# Recognition of a Ribonuclease P Protein by a Minibinder

The target was the protein component of ribonuclease P from Actinomycetota, part of the enzyme that matures the 5′ ends of transfer RNAs. Its site comprised a β-sheet and the neighbouring helices and loops.

Target sequence: MPDTRRRKRGRLSRSAEFERAYRQGRSHSNRHLVVYAFARGTGEEPRLGVSVSRKVGGAVDRNRVKRLLREAYAAEVELVPAGHDVVVVARPSARELAEREGLQGVRAALRELLEKAGSR

Starting minibinder, 87 residues: QLIFNKKIIKLLRELKRAFKDIENNGATKKTRKKAKKILRQLLVELKKQGTPEAKGLFAMLLFLKKLFAKNPDAEIDFDFDEEELEQ

This is the structural model for those sequences.
């Protein structure tokens, strides 16, 4: 079963491809969020990572922001360029955004950044 | 059909649990060290697999590892339920 004999050229090419994918990541931000988009090739549904620091608030506030970001992402996923994955980082003011505007506000803030990521 | 080999899938499940542990119990030295170890193992295994899917996940996880190093108190929620549904 184990196939440990790989072509040398294949290994070097794959290592270079991994480094290139990482270096091509792009970020866009506004006062509430940072979006990082990463190219990975073709074919798969975009994957989402969400990061919320404790500066956003207590556990209830952080869970609410995470939930709203996941829901907003699902609603806006068509804006993610094909073959990309996304990490969304919530800045502290995302708590206030979530409290005042709920899903619609978080959606708007995310949409702004995903449109920038997709246009490039 | 598995997008990632079984070792990678197991490590992804362990990573999800490690981030949940940080969420529930806080970013202590132990919980952070465990998450970092799993991330390093995942990056190695993704390079070994070498598929386009592995390349994409590698880039994302490397970014998360760097983000985690900069902000050890950050809670990270990584959604990969699609891979877990292969069974």
């Amino acid at each position: 079963m184990p196939d440990t004999r790989r072509r040398k050229r294949g290994r070097l090419s794959r290592s270079a491809e991994f480094e290139r994918a990482y270096r091509q990541g792009r970020s866009h931000s506004n006062r509430h969020l940072v979006v990082y988009a990463f190219a990975r090739g073709t074919g798969e549904e975009p994957r989402l990572g969400v990061s919320v620091s404790r500066k956003v608030g207590g556990a209830v506030d952080r869970n609410r922001v995470k939930r709203l970001l996941r829901e907003a992402y699902a609603a806006e996923v068509e804006l993610v360029p094909a073959g990309h994955d996304v990490v969304v980082v919530a800045r502290p003011s995302a708590r206030e955004l979530a409290e005042r505007e709920g899903l619609q506000g978080v959606r708007a803030a995310l949409r702004e950044l995903l449109e920038k990521a997709g246009s490039r | 059909q598995l997008i990632f080999n079984k070792k990678i899938i197991k490590l992804l499940r362990e990573l999800k649990r490690a981030f949940k542990d940080i969420e529930n119990n806080g970013a202590t030295k132990k919980t952070r060290k465990k998450a970092k170890k799993i991330l390093r193992q995942l990056l190695v295994e993704l390079k070994k697999q070498g598929t386009p899917e592995a390349k994409g996940l590698f880039a994302m996880l490397l970014f998360l590892k760097k983000l985690f190093a900069k902000n050890p108190d950050a809670e990270i929620d990584f959604d990969f339920d699609e891979e877990e549904l292969e069974q």

All structures and outcomes described here were predictions from a structural model, unverified by experiment. Each design was made from the best so far, called the parent, and mutations always refer to the binder. The first parent had no reliably modelled position on the target.

## The binder's helices and strand

Phe63→Glu/Glu75→Leu, in the third helix and the strand respectively, made for a worse predicted binder. Neither design docked convincingly, so contacts could not explain the decline.

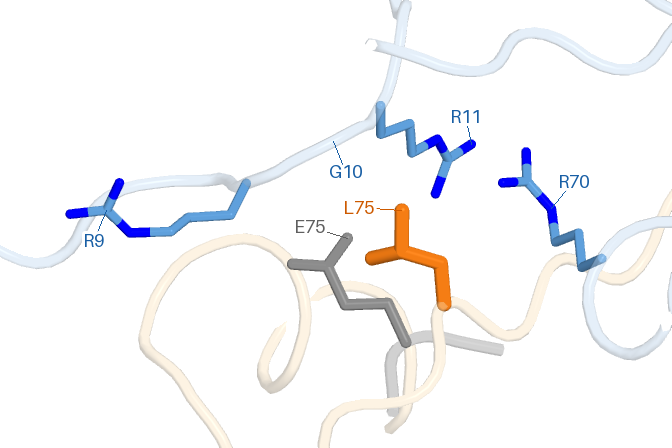
Glu75→Leu near target Arg9, Arg11 and Arg70, with the parent laid onto the variant's pose (old side chain gray, new orange, target residues blue). These views use one predicted model apiece and draw its polar contacts as dashes; only those that persist from model to model count as bonds in the text.

The Leu57→Phe/Phe58→Leu/Asp79→Lys variant was predicted to perform worse than the parent. Swapping these third-helix residues and reversing a strand charge left the placement uncertain and the cause unknown.

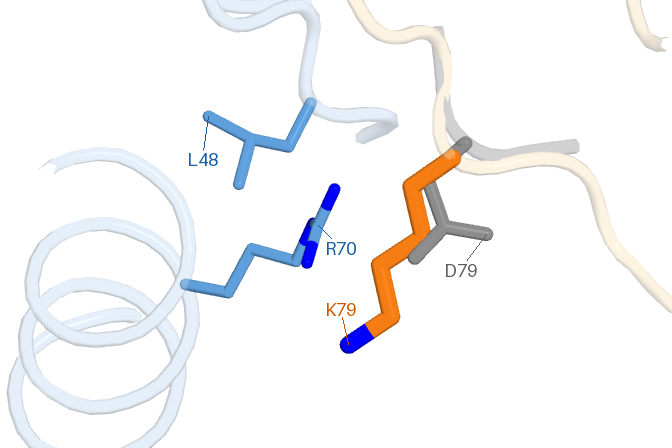
Asp79→Lys with target Leu48 and Arg70.

When Lys47→Phe/Ala59→Val was introduced, predicted binding was essentially unchanged. A pose did emerge: Phe47, in the second helix, lay against target Arg11, Ser15 and Phe18, while Val59, in the third, met target Ala21, Tyr22 and Phe38. These contacts brought no clear advantage, and the starting design remained the parent.

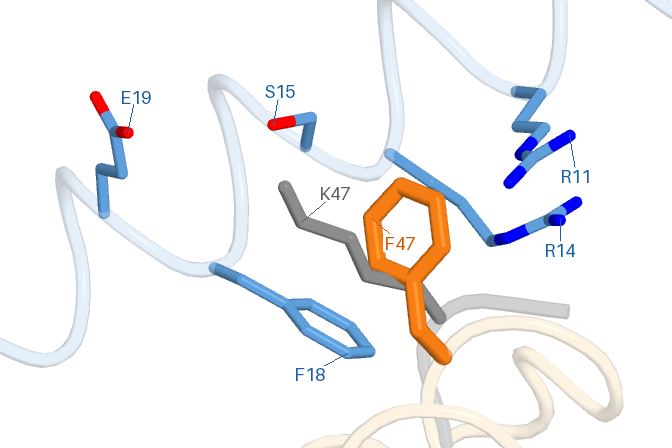
Lys47→Phe with target Arg11, Arg14, Ser15 and Phe18.

## The edge of the target's sheet

Glu75→Asp/Asp79→Glu made for a better predicted binder, which became the parent. The previously unplaced binder strand now paired with the target's sheet, Asp75 and Glu79 forming backbone hydrogen bonds with target Val52 and Leu48, respectively. Asp75 also formed salt bridges with target Arg54 and Arg62, and Glu79 with target Arg70. Both mutations preserved charge, so side-chain length probably mattered in reaching this basic surface.

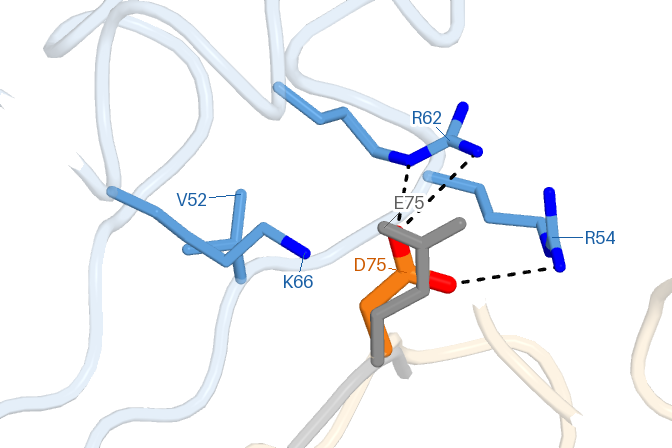
Glu75→Asp with target Val52, Arg54, Arg62 and Lys66.

## The hydrophobic face and its rim

The Leu39→Phe/Glu53→Ser/Phe63→Leu variant performed far better in the model and was carried forward. Position 39 made no lasting target contact in either form. Glu53 had rested against target Thr42, whereas Ser53 hydrogen-bonded to target Glu44 and Arg47. Leu63 retained phenylalanine's contacts with target Tyr22, Tyr36 and Val87 and added Phe38.

Binder Phe58 and Ala59 also gained contacts with target Glu19 and Ala21, respectively, although binder Glu79 lost its salt bridge. The smaller leucine may have let the helix settle more closely, but no mutation could be credited alone.

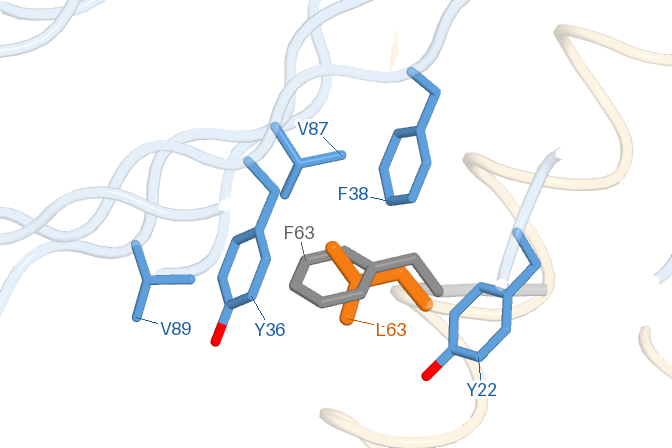
Phe63→Leu with target Tyr22, Tyr36, Phe38 and Val87.

With Leu57→Met/Leu67→Tyr introduced, predicted binding was greatly weakened. Leu57 had only grazed target Arg47 and Asp85, and Leu67 had rested on target Val89. The variant had no dependable pose, perhaps because tyrosine was too bulky for that spot on the sheet.

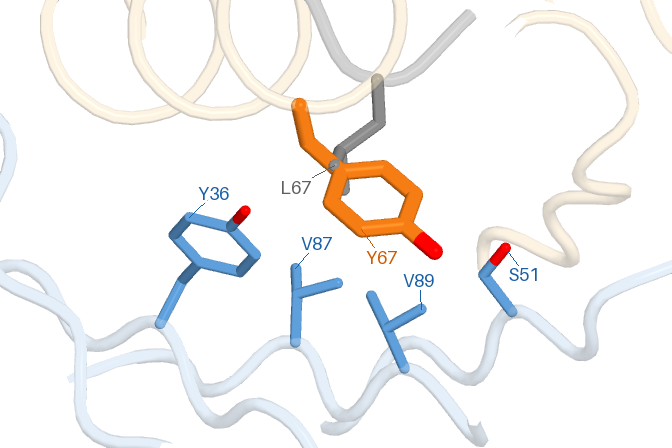
Leu67→Tyr with target Tyr36, Ser51, Val87 and Val89.

Ala59→Phe/Asp77→Val made for a far worse predicted binder. Ala59 had fitted against target Ala21, Tyr22 and Phe38, but phenylalanine reached only Phe38. Val77 preserved the backbone pairing with target Val50 while removing an acid. Nearby, binder Ala54 and Lys55 lost their packing against target Phe18 and Glu17, suggesting that the large ring had displaced the helix.

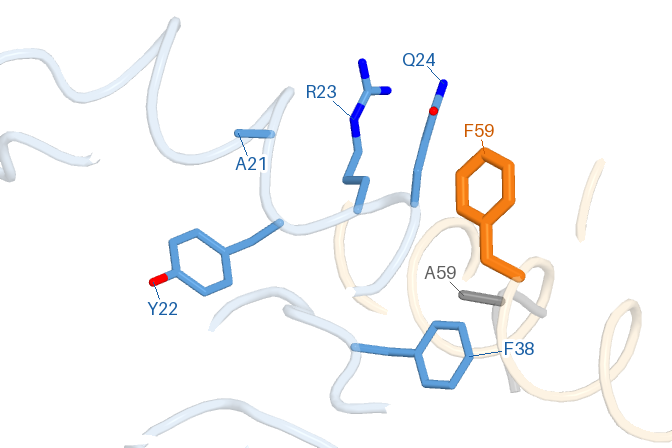
Ala59→Phe with target Ala21, Tyr22 and Phe38.

## The peripheral contacts

The Ile22→Asp/Lys47→Arg variant was predicted to perform far worse than the parent. In the first helix, the backbone hydrogen bond from position 22 to target Arg54 disappeared, as did that of binder Glu23. Lys47 had hydrogen-bonded to target Arg14 and Ser15, whereas arginine merely leaned on target Arg14 and Phe18. Binder Ser53 also released target Arg47, so the disturbance apparently spread across the interface.

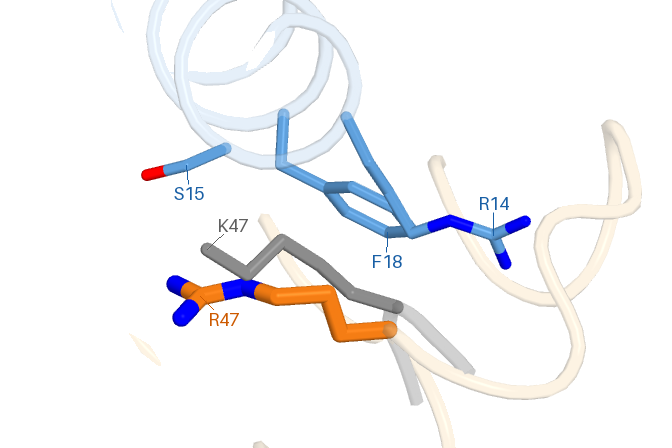
Lys47→Arg with target Arg14, Ser15 and Phe18.

Introducing Glu23→Gly/Ser53→Glu left predicted binding essentially unchanged, and the parent was retained. Gly23 gave up a salt bridge with target Lys66, and its backbone bonded to target Arg62 instead of Arg54. Glu53 lost serine's side-chain hydrogen bonds but kept the backbone bond to target Arg47. Neither of the replaced side chains therefore seemed essential.

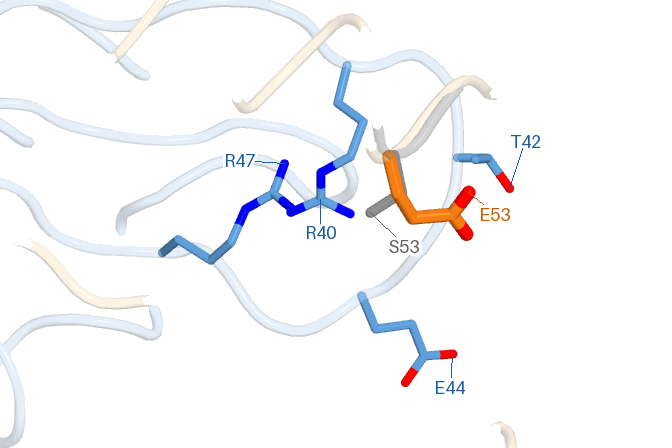
Ser53→Glu with target Thr42, Glu44 and Arg47.

Lys10→Arg/Lys47→Glu/Ala74→Thr made for a worse predicted binder. Position 10 remained without stable target contacts, and Glu47 kept hydrogen bonds to target Arg14 and Ser15. In the loop before the strand, Thr74 hydrogen-bonded to target Ser51, Val52 and Ser53, which alanine had only brushed. However, binder Leu67 and Ile76 lost contact with target Val89 and Ser51, respectively. That lost packing may have outweighed the new polar bonds.

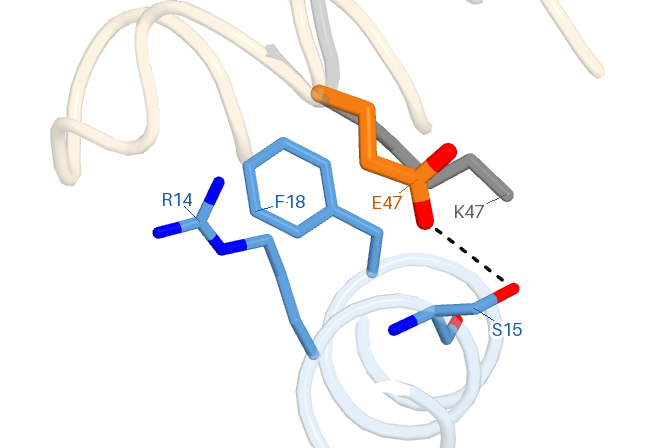
Lys47→Glu with target Arg14, Ser15 and Phe18.

## The basic helix beside the sheet

The Leu67→Ile/Asp77→Glu variant performed better in the model and became the parent. Position 67 shifted from target Val89 to Ser51, which binder Ile76 ceased to touch. Asp77 had offered only backbone pairing with target Val50. Glu77 kept this and added salt bridges with target Lys66 and Arg70. Its extra methylene plausibly brought the carboxylate within reach, though isoleucine may also have contributed.

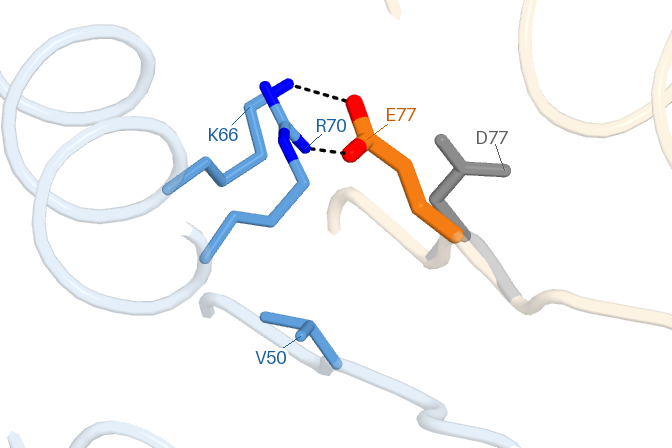
Asp77→Glu with target Val50, Lys66 and Arg70.

## The third helix and flanking loops

When Leu46→Trp/Phe58→Ile/Asp73→Trp was introduced, predicted binding was greatly weakened. In the parent, Leu46 skimmed target Phe18, Phe58 packed against target Phe18 and Glu19, and Asp73 engaged target Arg54. The variant could not be placed with confidence. Loss of the aromatic ring, loss of the acid or the bulk of the tryptophans could each have been responsible.

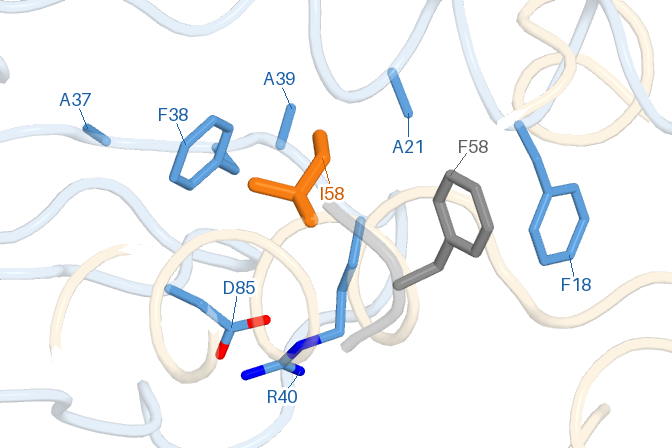
Phe58→Ile, with the variant laid onto the parent's pose, near target Phe18, Ala21 and Phe38.

Gly50→Ile/Ala59→Trp/Ala74→Leu made for a far worse predicted binder, with no credible pose. Gly50 had lightly touched target Arg14 and Phe18, and Ala74 the target segment from Ser51 to Ser53. All three mutations enlarged small residues, and crowding seemed especially likely at position 59, where alanine already met target Ala21, Tyr22 and Phe38.

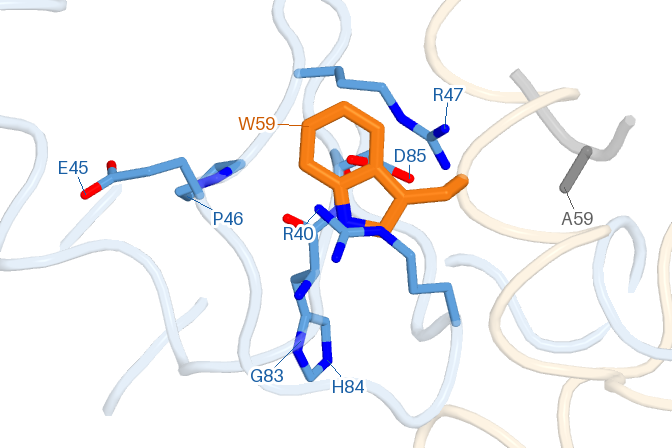
Ala59→Trp, with the variant laid onto the parent's pose, near target Arg40, Arg47 and Asp85.

The Ala59→Glu/Leu62→Phe variant was predicted to perform far worse than the parent. Both original residues had packed against target Tyr22, and the defined pose vanished. Burying a carboxylate in this largely nonpolar patch would probably have been costly, although the larger residue at 62 may have shared the blame.

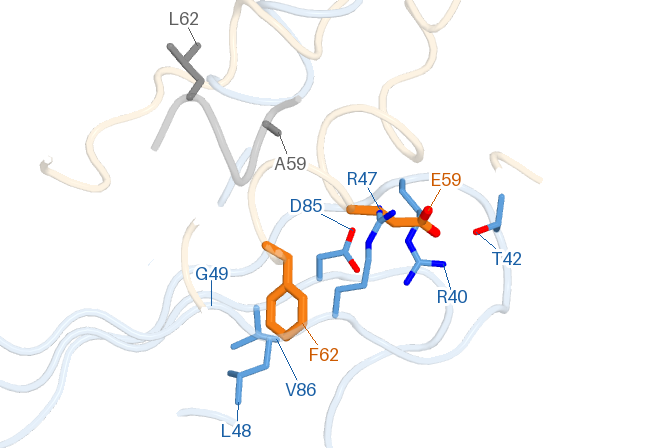
Ala59→Glu/Leu62→Phe, with the variant laid onto the parent's pose, near target Arg47, Leu48 and Asp85.

Introducing Leu46→Ile/Leu64→Trp sharply weakened predicted binding and left the placement unresolved. Leu46 had been marginal to target Phe18, while Leu64 sat directly on target Val87. The indole may have been too large to fit against the sheet, though the β-branched isoleucine could also have strained the second helix.

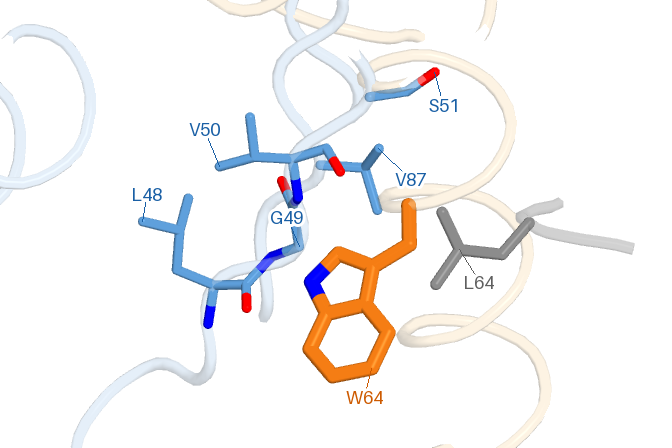
Leu64→Trp, with the variant laid onto the parent's pose, near target Val50, Ser51 and Val87.

Ser53→Asp/Ala74→Lys made for a far worse predicted binder, again without a trustworthy pose. Ser53 had hydrogen-bonded to target Arg47, and Ala74 had lain at the sheet's edge. Because glutamate had been tolerated at 53, negative charge alone was an unlikely explanation. Aspartate's shorter reach, or a lysine near target Arg54, may have been the difficulty.

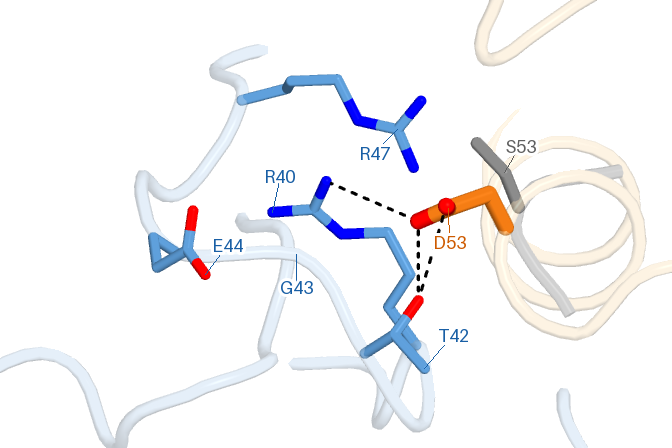
Ser53→Asp with target Thr42, Glu44 and Arg47.

## What the target favoured

The best design carried Leu39→Phe/Glu53→Ser/Phe63→Leu/Leu67→Ile/Glu75→Asp/Asp77→Glu/Asp79→Glu. It had a confidently modelled interface and was predicted to bind far better than the starting design.

Its sequence: QLIFNKKIIKLLRELKRAFKDIENNGATKKTRKKAKKIFRQLLVELKKQGTPSAKGLFAMLLLLKKIFAKNPDADIEFEFDEEELEQ

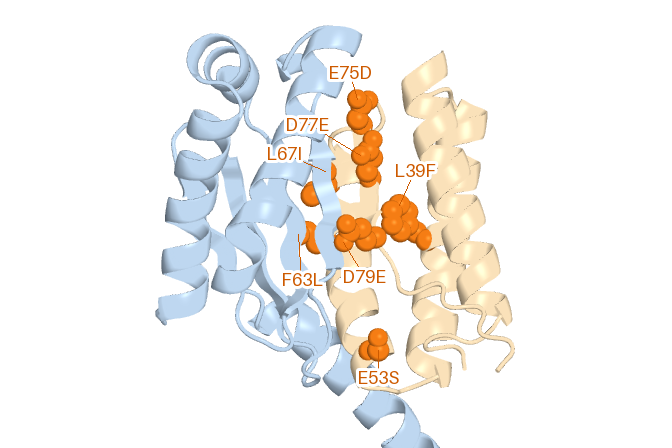
The whole complex, with the target pale blue, the binder pale orange and side chains differing from the start as orange spheres.

The predictions favoured an acidic binder strand that extended the target's sheet. Asp75, Glu77 and Glu79 paired through their backbones with target Val52, Val50 and Leu48, respectively. The side chain of Asp75 reached target Arg62 and Lys66, and that of Glu77 reached target Lys66 and Arg70.

They also favoured a closely fitting third helix over target Phe18, Tyr22, Tyr36, Phe38 and Val87, with phenylalanine at binder position 58, a small nonpolar residue at 59, leucines at 62 to 64 and isoleucine at 67. At the rim, binder Lys47 hydrogen-bonded to target Ser15, and position 53 accepted serine or glutamate beside target Arg47.

The changes to avoid, all inferred from combined mutations, were large or charged residues at binder position 59, bulky aromatics at 62, 64 and 67, enlargement of Ala74 and removal of the strand's acids.